The starting design is a 91-residue minibinder that lays its β-strands across loops and strands of its target, a radical SAM protein from Caldisphaera.

Target sequence: MSENKIQLKLPVSTIGISTAEDLSLYHYLSGGTLLRLVIPSKMKSLECHDYDICQIYNPNLYALKELNLTEIEKIVKTWNINGIIFEGYGVEDIISNEFISKIKDVLNIPIGVRIYQPFDLYKADFIIYDHFIEYNDNLNVIKFLKNYKTSYPWIELQLYYREPLIEKFFPLAGITGEKGIPMHIYLLDHKGGGPVKTLYNEIRELNIYTYIHANLYGEYITYCSNCNKPVAYREEGVLLALELNNNRCWNCNTELPFKKIISKKSDQKLIKMSRGDTIWYDPRAVQIH

Starting binder sequence: LVKHLKVKISGEGEEPIVVNLTEEAELLDEDVYERESGTYIIAMQFFYINPDGEEEIINIVVLLKLDGELEPLSLSITHNGRRKHRDVEVV

Structure prediction before any mutation:
């Protein structure tokens, strides 16, 4: 047992503690807390200017510590973590279905991976697909999503966008809407969502689970697919209210795609969360006892 | 819809401030959401110039209760493109 945990060494540049909502994970582990483990790549990077994006993609990232499973398990227990996500371009070199299976043998919580290209991780519990519209071919993500089956891990698409590439959303909204995949639009310049917001109603006609992450004019509310009543109200990074009866709409009882809900709508403690921001730690500074 | 909104804003490592948002800031956007209970969630964005003369966006969400009182649910401040959440009380 302990020998196997020691043999599994995870190279980590940064550790994050995040709400599900601050990860743009709205329909899985809603209201939960996730441990973010960033695996750097020596071969891949992204020029970044946003503080949180730089924690994952900064070209100068390197492993500061190698964590074993025992250390990860202690972090999970100590900080009451509801799920783990592996992030960073290094996931392509380190994370496999076999690796995920080994972690799940030790940890009884959901395991997710942020992916950046088609990557079949059927052993994961959830996937966040990061697509940088400016840098990546839409055809690859479209093909991947077209073939994505309901038996595969839960998936949410995160689109990184700069104006004026706005027309590229519609094919992605069509495919994600057809597949029931939530689509998150993240504005890289953080100036405002005005142009995307003017098209929001058209985009949501294709995918009702479309969200805009912006400093101004963001769209964070989940609406019922049948009656269009609000069922989840959020601010960026924060779940404020969840008006569901066991994943069913409060108004019309339609089943909605929420999985592993952590928060309940009457929990006043969740309404009073003062922090929706990811907290980033140097992995060498985390006390693991 | 909200006629008066005075709040105390605090956070780790920062001195608390009191801001009368309806008098000292410019409302940029307001979204109103009626809950199942008949109460309302009201999300507001304010343009605010802080005491140092710097531009900030204050995002505040309040619950309008049946008795007409406001309960703050969340507050965040965006400064230089970076959003941070803060503790908030209605005063």

The binder's strands cover target residues L216, Y233 and L240, while its R35, R83 and H85 make polar contacts. Every structure and effect on binding described here is computed, not measured. Each design is compared with the template, the best design up to that point.

## Design 1: R35K

Binder R35 rests against target E243 and forms a salt bridge with it. What happens with R35K?

The design is inferior by the score and is set aside. Lysine keeps the salt bridge and reaches target L270, but neighbouring binder E36 loses its backbone hydrogen bond to E243 and its contact with target W250. Charge alone seems insufficient here.

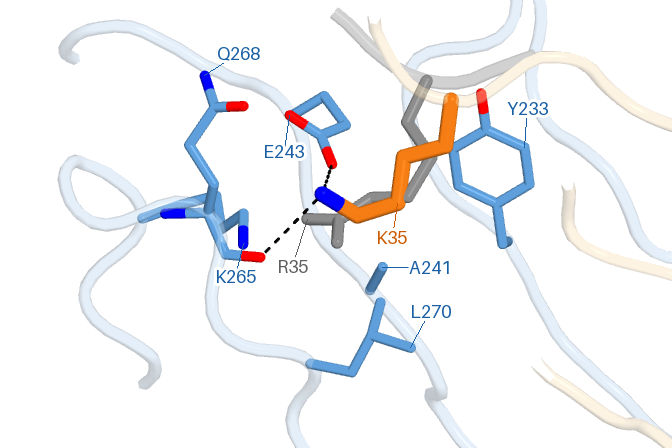
R35K near target E243 and L270, with the old side chain gray, the new one orange and target residues blue. Only one of the repeated predictions is pictured each time, with dashes for its possible hydrogen bonds; the text counts only contacts that most of the models share.

## Design 2: E36P

In a binder loop, E36 touches target W250, pairs with K265 and hydrogen-bonds through its backbone to the like-charged E243. How does E36P compare?

It is superior by the score and becomes the template. Proline sits against E243 and W250. Relieving charge repulsion and stiffening the loop may outweigh the lost polar bonds.

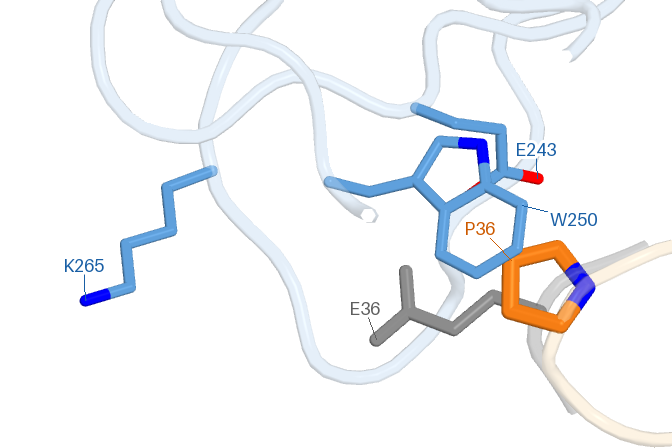
E36P beside target E243, W250 and K265.

## Design 3: P36V

Binder P36 now lies against target E243 and W250. What does P36V, another small nonpolar residue, do?

The score marks it far inferior, so proline stays. Valine touches the same two residues, leaving the gap unexplained by contacts. Proline's restraint on the backbone may be what matters.

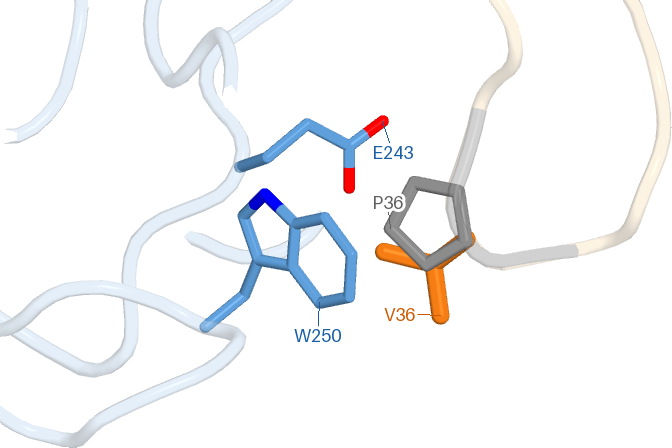
P36V beside target E243 and W250.

## Design 4: Q45K

Binder Q45 contacts target L216 and hydrogen-bonds to the backbone of N215 and Y217. Where does Q45K land?

It is about level with the template and is not kept. Lysine retains the L216 contact without either hydrogen bond. Those bonds may be worth little, or new contacts elsewhere, with target P230 and L270, may compensate.

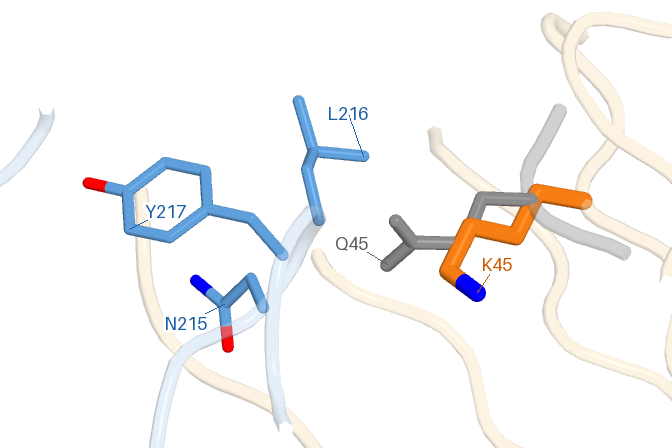
Q45K with target N215, L216 and Y217.

## Design 5: R83K

Binder R83 forms a salt bridge with target E235, leans on E236 and hydrogen-bonds to the A214 backbone. What follows from R83K?

This design is far inferior by the score. Of those contacts, lysine keeps only the salt bridge. Arginine's longer reach and broad, flat tip probably let it engage several partners at once.

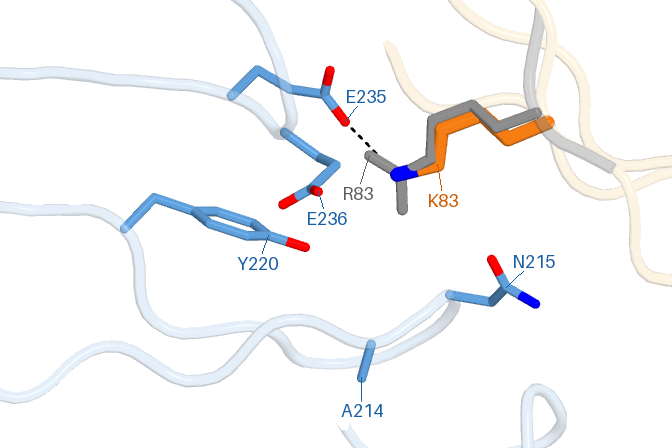
R83K among target A214, E235 and E236.

## Design 6: H85R

Binder H85 nestles against target V238, G276 and D277, with hydrogen bonds to D277 and the E236 backbone. How does H85R fare?

By the score it is inferior, and histidine remains. Arginine bonds to the backbones of E236 and G276 but loses all contact with D277, suggesting that the compact ring fits this niche better.

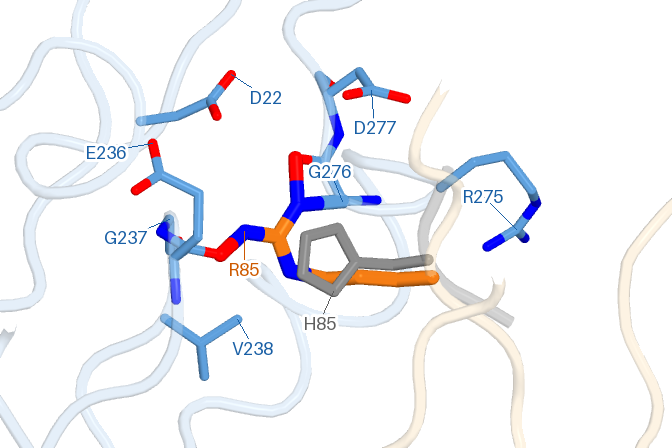
H85R among target E236, V238, G276 and D277.

## Design 7: R35K

With proline next door, binder R35 touches target Y233 and L270 and still pairs with E243. What does R35K do in this setting?

The result is far inferior by the score. No reliable placement of the binder emerges, so its contacts cannot be read, but the direction agrees with the earlier lysine design.

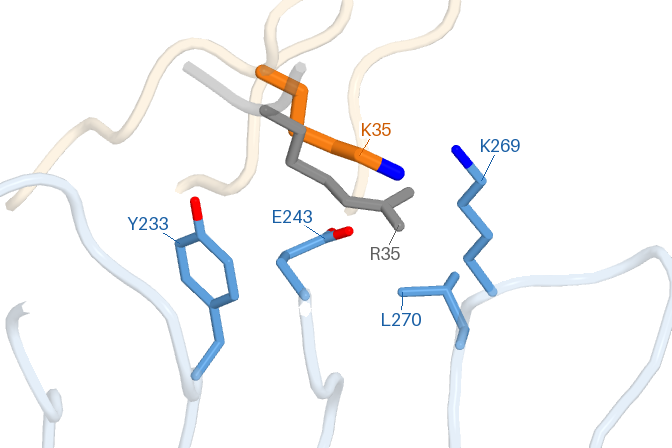
R35K laid onto the template's pose, near target Y233, E243 and L270.

## Design 8: N59D

Binder N59 only grazes target N215 and E235. What is the effect of N59D?

The design is inferior by the score, so asparagine stays. Aspartate has nearly the same shape but puts a negative charge close to E235, making repulsion the likely cost.

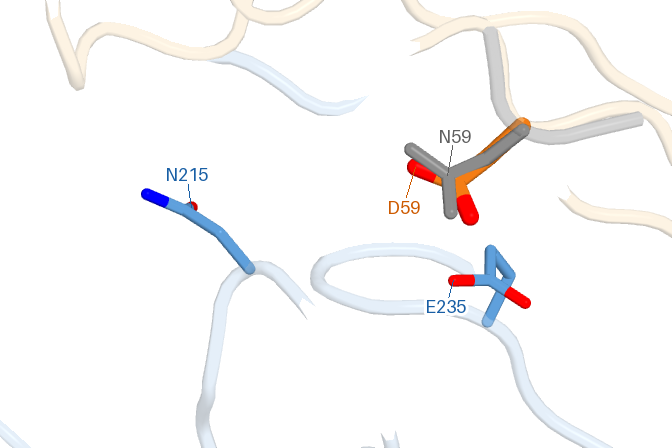
N59D beside target N215 and E235.

## Design 9: D31W

Binder D31 makes only glancing contact with target K197. How does D31W compare?

It proves far inferior by the score. Tryptophan finds no lasting partner, and other binder residues lose contacts with target L216 and Y217. Its bulk may disturb how the strands sit on that loop.

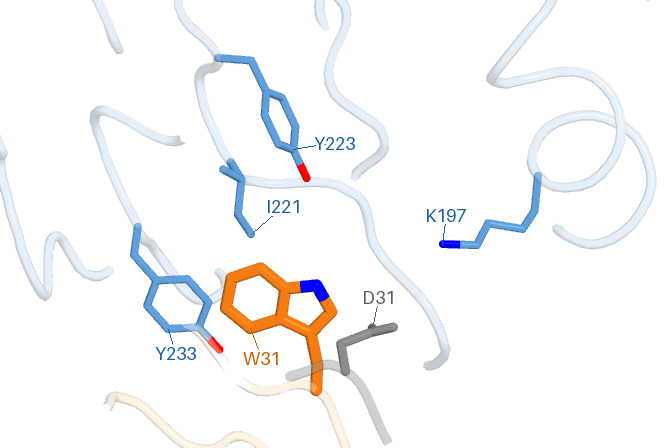
D31W with target K197, I221, Y223 and Y233.

## Design 10: V61A

From a central strand, binder V61 presses on target E235 and L240. What comes of V61A?

Alanine is superior by the score and joins the template. It only brushes those residues, while binder I41 gains contact with L240. A smaller side chain may let the sheet settle more comfortably, even though binder R83 loses its salt bridge to E235.

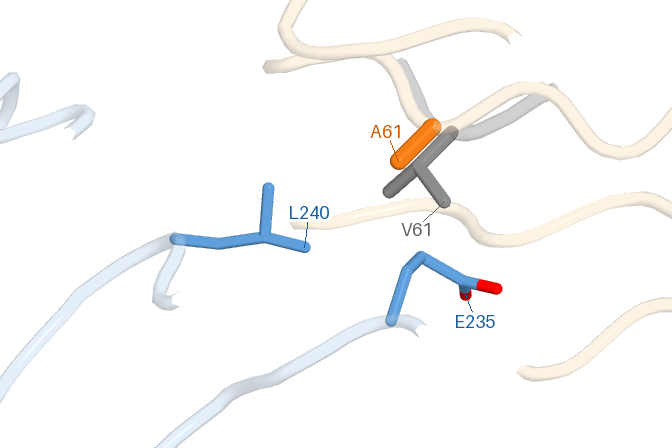
V61A beside target E235 and L240.

## Design 11: R35M

Binder R35 now touches target Y233, pairs with E243 and hydrogen-bonds to the S266 backbone. What happens with the uncharged R35M?

The score places it far inferior to the template. The binder is modelled in a different pose, where methionine has no consistent target contact. As with the lysine designs, this suggests that arginine helps hold the binder in position.

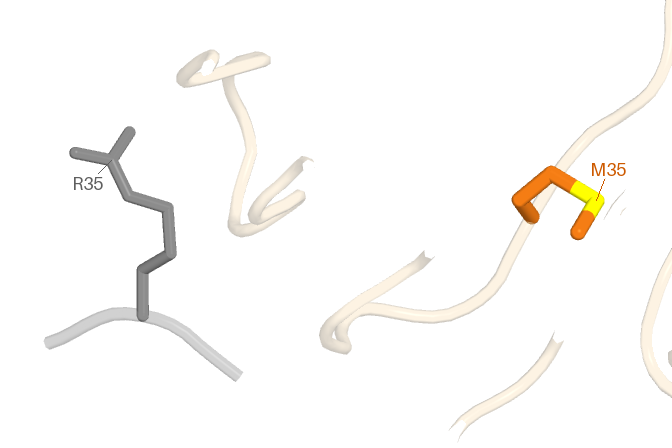
R35M, with the old binder laid onto the new pose.

## Design 12: D29R

Binder D29 lies against target Y217. How does the charge reversal D29R fare?

It is superior by the score and is carried forward. Arginine forms a salt bridge with target E219 and a hydrogen bond to the G218 backbone, while binder E71 gains a salt bridge with target K272. These gains apparently outweigh having the target's positive K197 nearby.

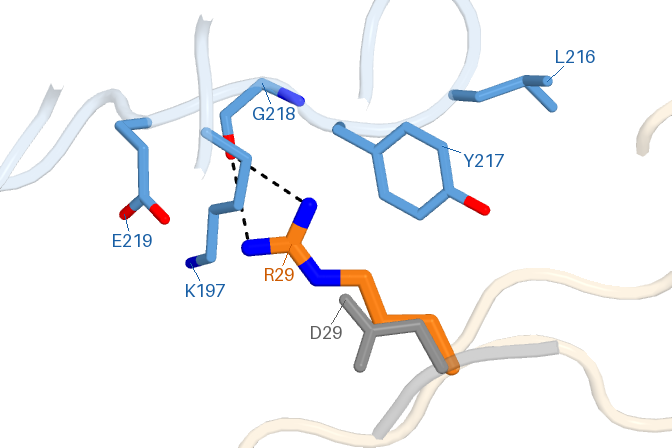
D29R among target K197, Y217, G218 and E219.

## Design 13: R83Y

In this template, binder R83 bonds to the backbone of target A214 and rests on E236. Where does R83Y land?

Tyrosine is inferior by the score and is dropped. It keeps the E236 contact and hydrogen-bonds to target N215. Like lysine, it lacks the A214 bond, which may contribute to both outcomes.

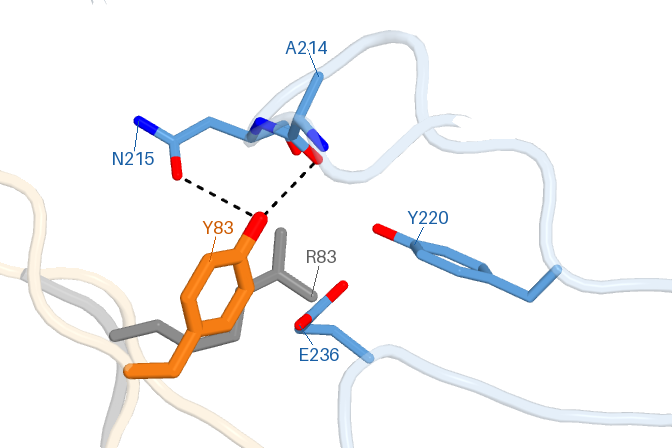
R83Y among target A214, N215 and E236.

## Design 14: D87N

Binder D87 now scarcely reaches target R275. What does removing its charge with D87N do?

The score is essentially unchanged, and the template stands. Asparagine just skims target S274, so this position probably contributes little with either residue.

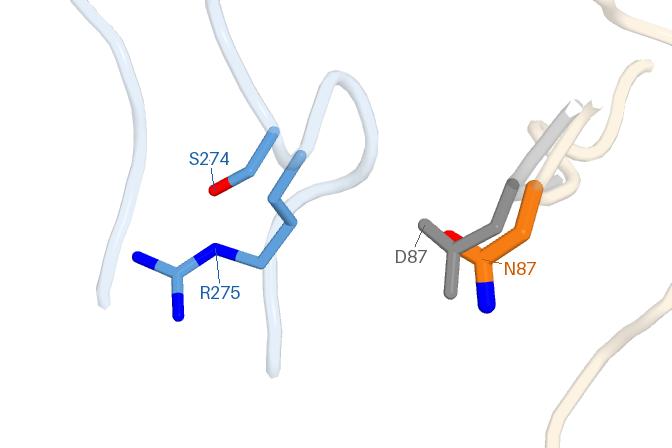
D87N near target S274 and R275.

## Design 15: Y33M

Binder Y33 sits against target I221 and Y233. How does Y33M compare?

The two are comparable by the score, and tyrosine is retained. Methionine covers the same pair, suggesting that nonpolar contact counts for more here than an aromatic ring.

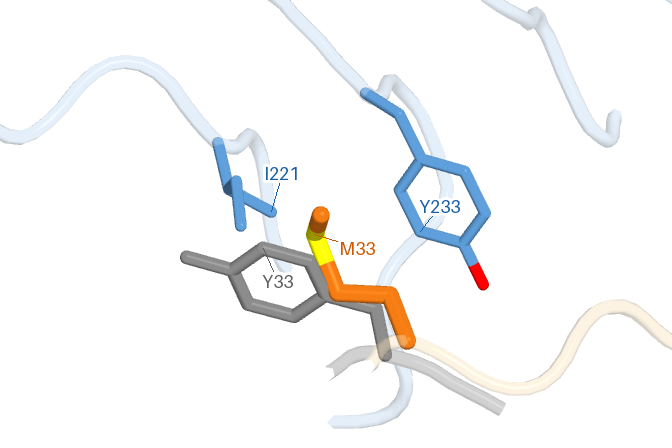
Y33M against target I221 and Y233.

## Design 16: Q45L/T78I

Binder Q45 touches target L216 and bonds to the N215 backbone, while binder T78 lightly brushes N215. What results from Q45L/T78I?

The pair is superior by the score and enters the template. Leucine lies against L216, isoleucine rests on N215, and binder N59 gains a hydrogen bond to target E235. Closer nonpolar packing plausibly repays the lost backbone bond, though neither change can be credited alone.

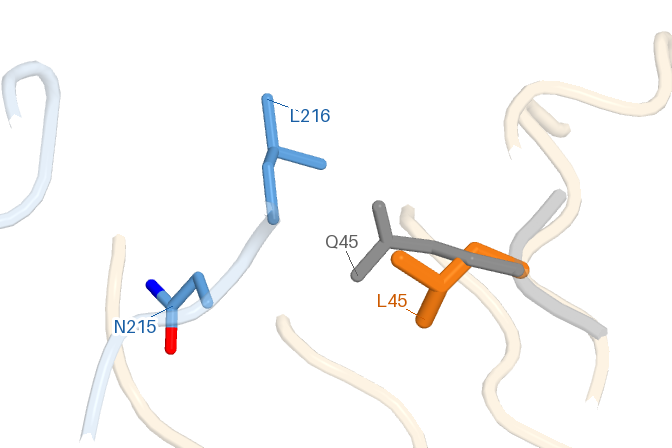
Q45L beside target N215 and L216.

## Design 17: E71D

Binder E71 forms a salt bridge with target K272. What happens when E71D shortens it?

The design roughly ties with the template and is not adopted. Aspartate has no persistent target contact, which implies that this salt bridge adds little.

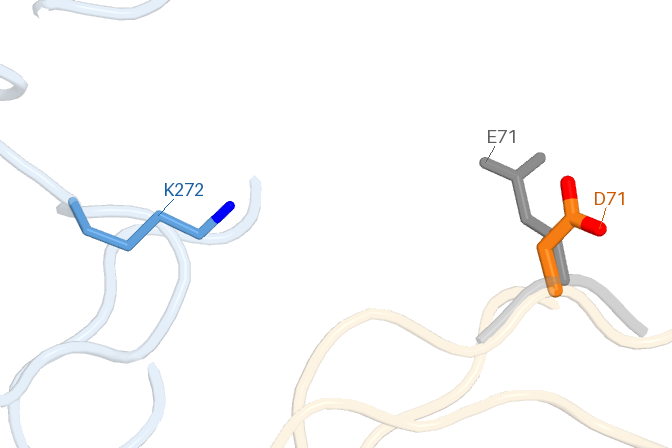
E71D near target K272.

## The overall best design

Design 16, carrying D29R/E36P/Q45L/V61A/T78I, ranks highest. It is far superior to the start by the score, and its interface is predicted with confidence.

Its sequence: LVKHLKVKISGEGEEPIVVNLTEEAELLREDVYERPSGTYIIAMLFFYINPDGEEEIINIAVLLKLDGELEPLSLSIIHNGRRKHRDVEVV

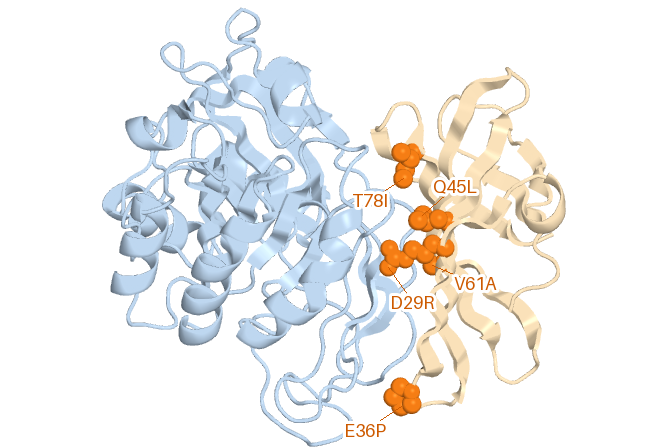
The final complex, with the target pale blue, the binder pale orange and side chains that differ from the start as orange spheres.

## What this target wants

The predictions favor a nonpolar centre surrounded by specific polar anchors. On the binder, these are arginine at 35 for target E243, histidine at 85 for target E236 and D277, and arginine at 29 for target G218 and E219. Arginine is also preferred at 83, although the final model shows it only resting on target E236. Proline suits binder position 36, beside target W250.

For packing, they favor binder L45 and I78 together over target L216 and N215, a small alanine at 61 facing target L240, and tyrosine or methionine at 33 against target I221 and Y233. Binder positions 71 and 87 tolerate the conservative changes tried.

For predicted binding, avoid acidic side chains at binder positions 36 and 59, which face target glutamates, and avoid tryptophan at 31, valine at 36 and arginine at 85. Lysine is a poor substitute for arginine at 35 or 83, even where it keeps the salt bridge.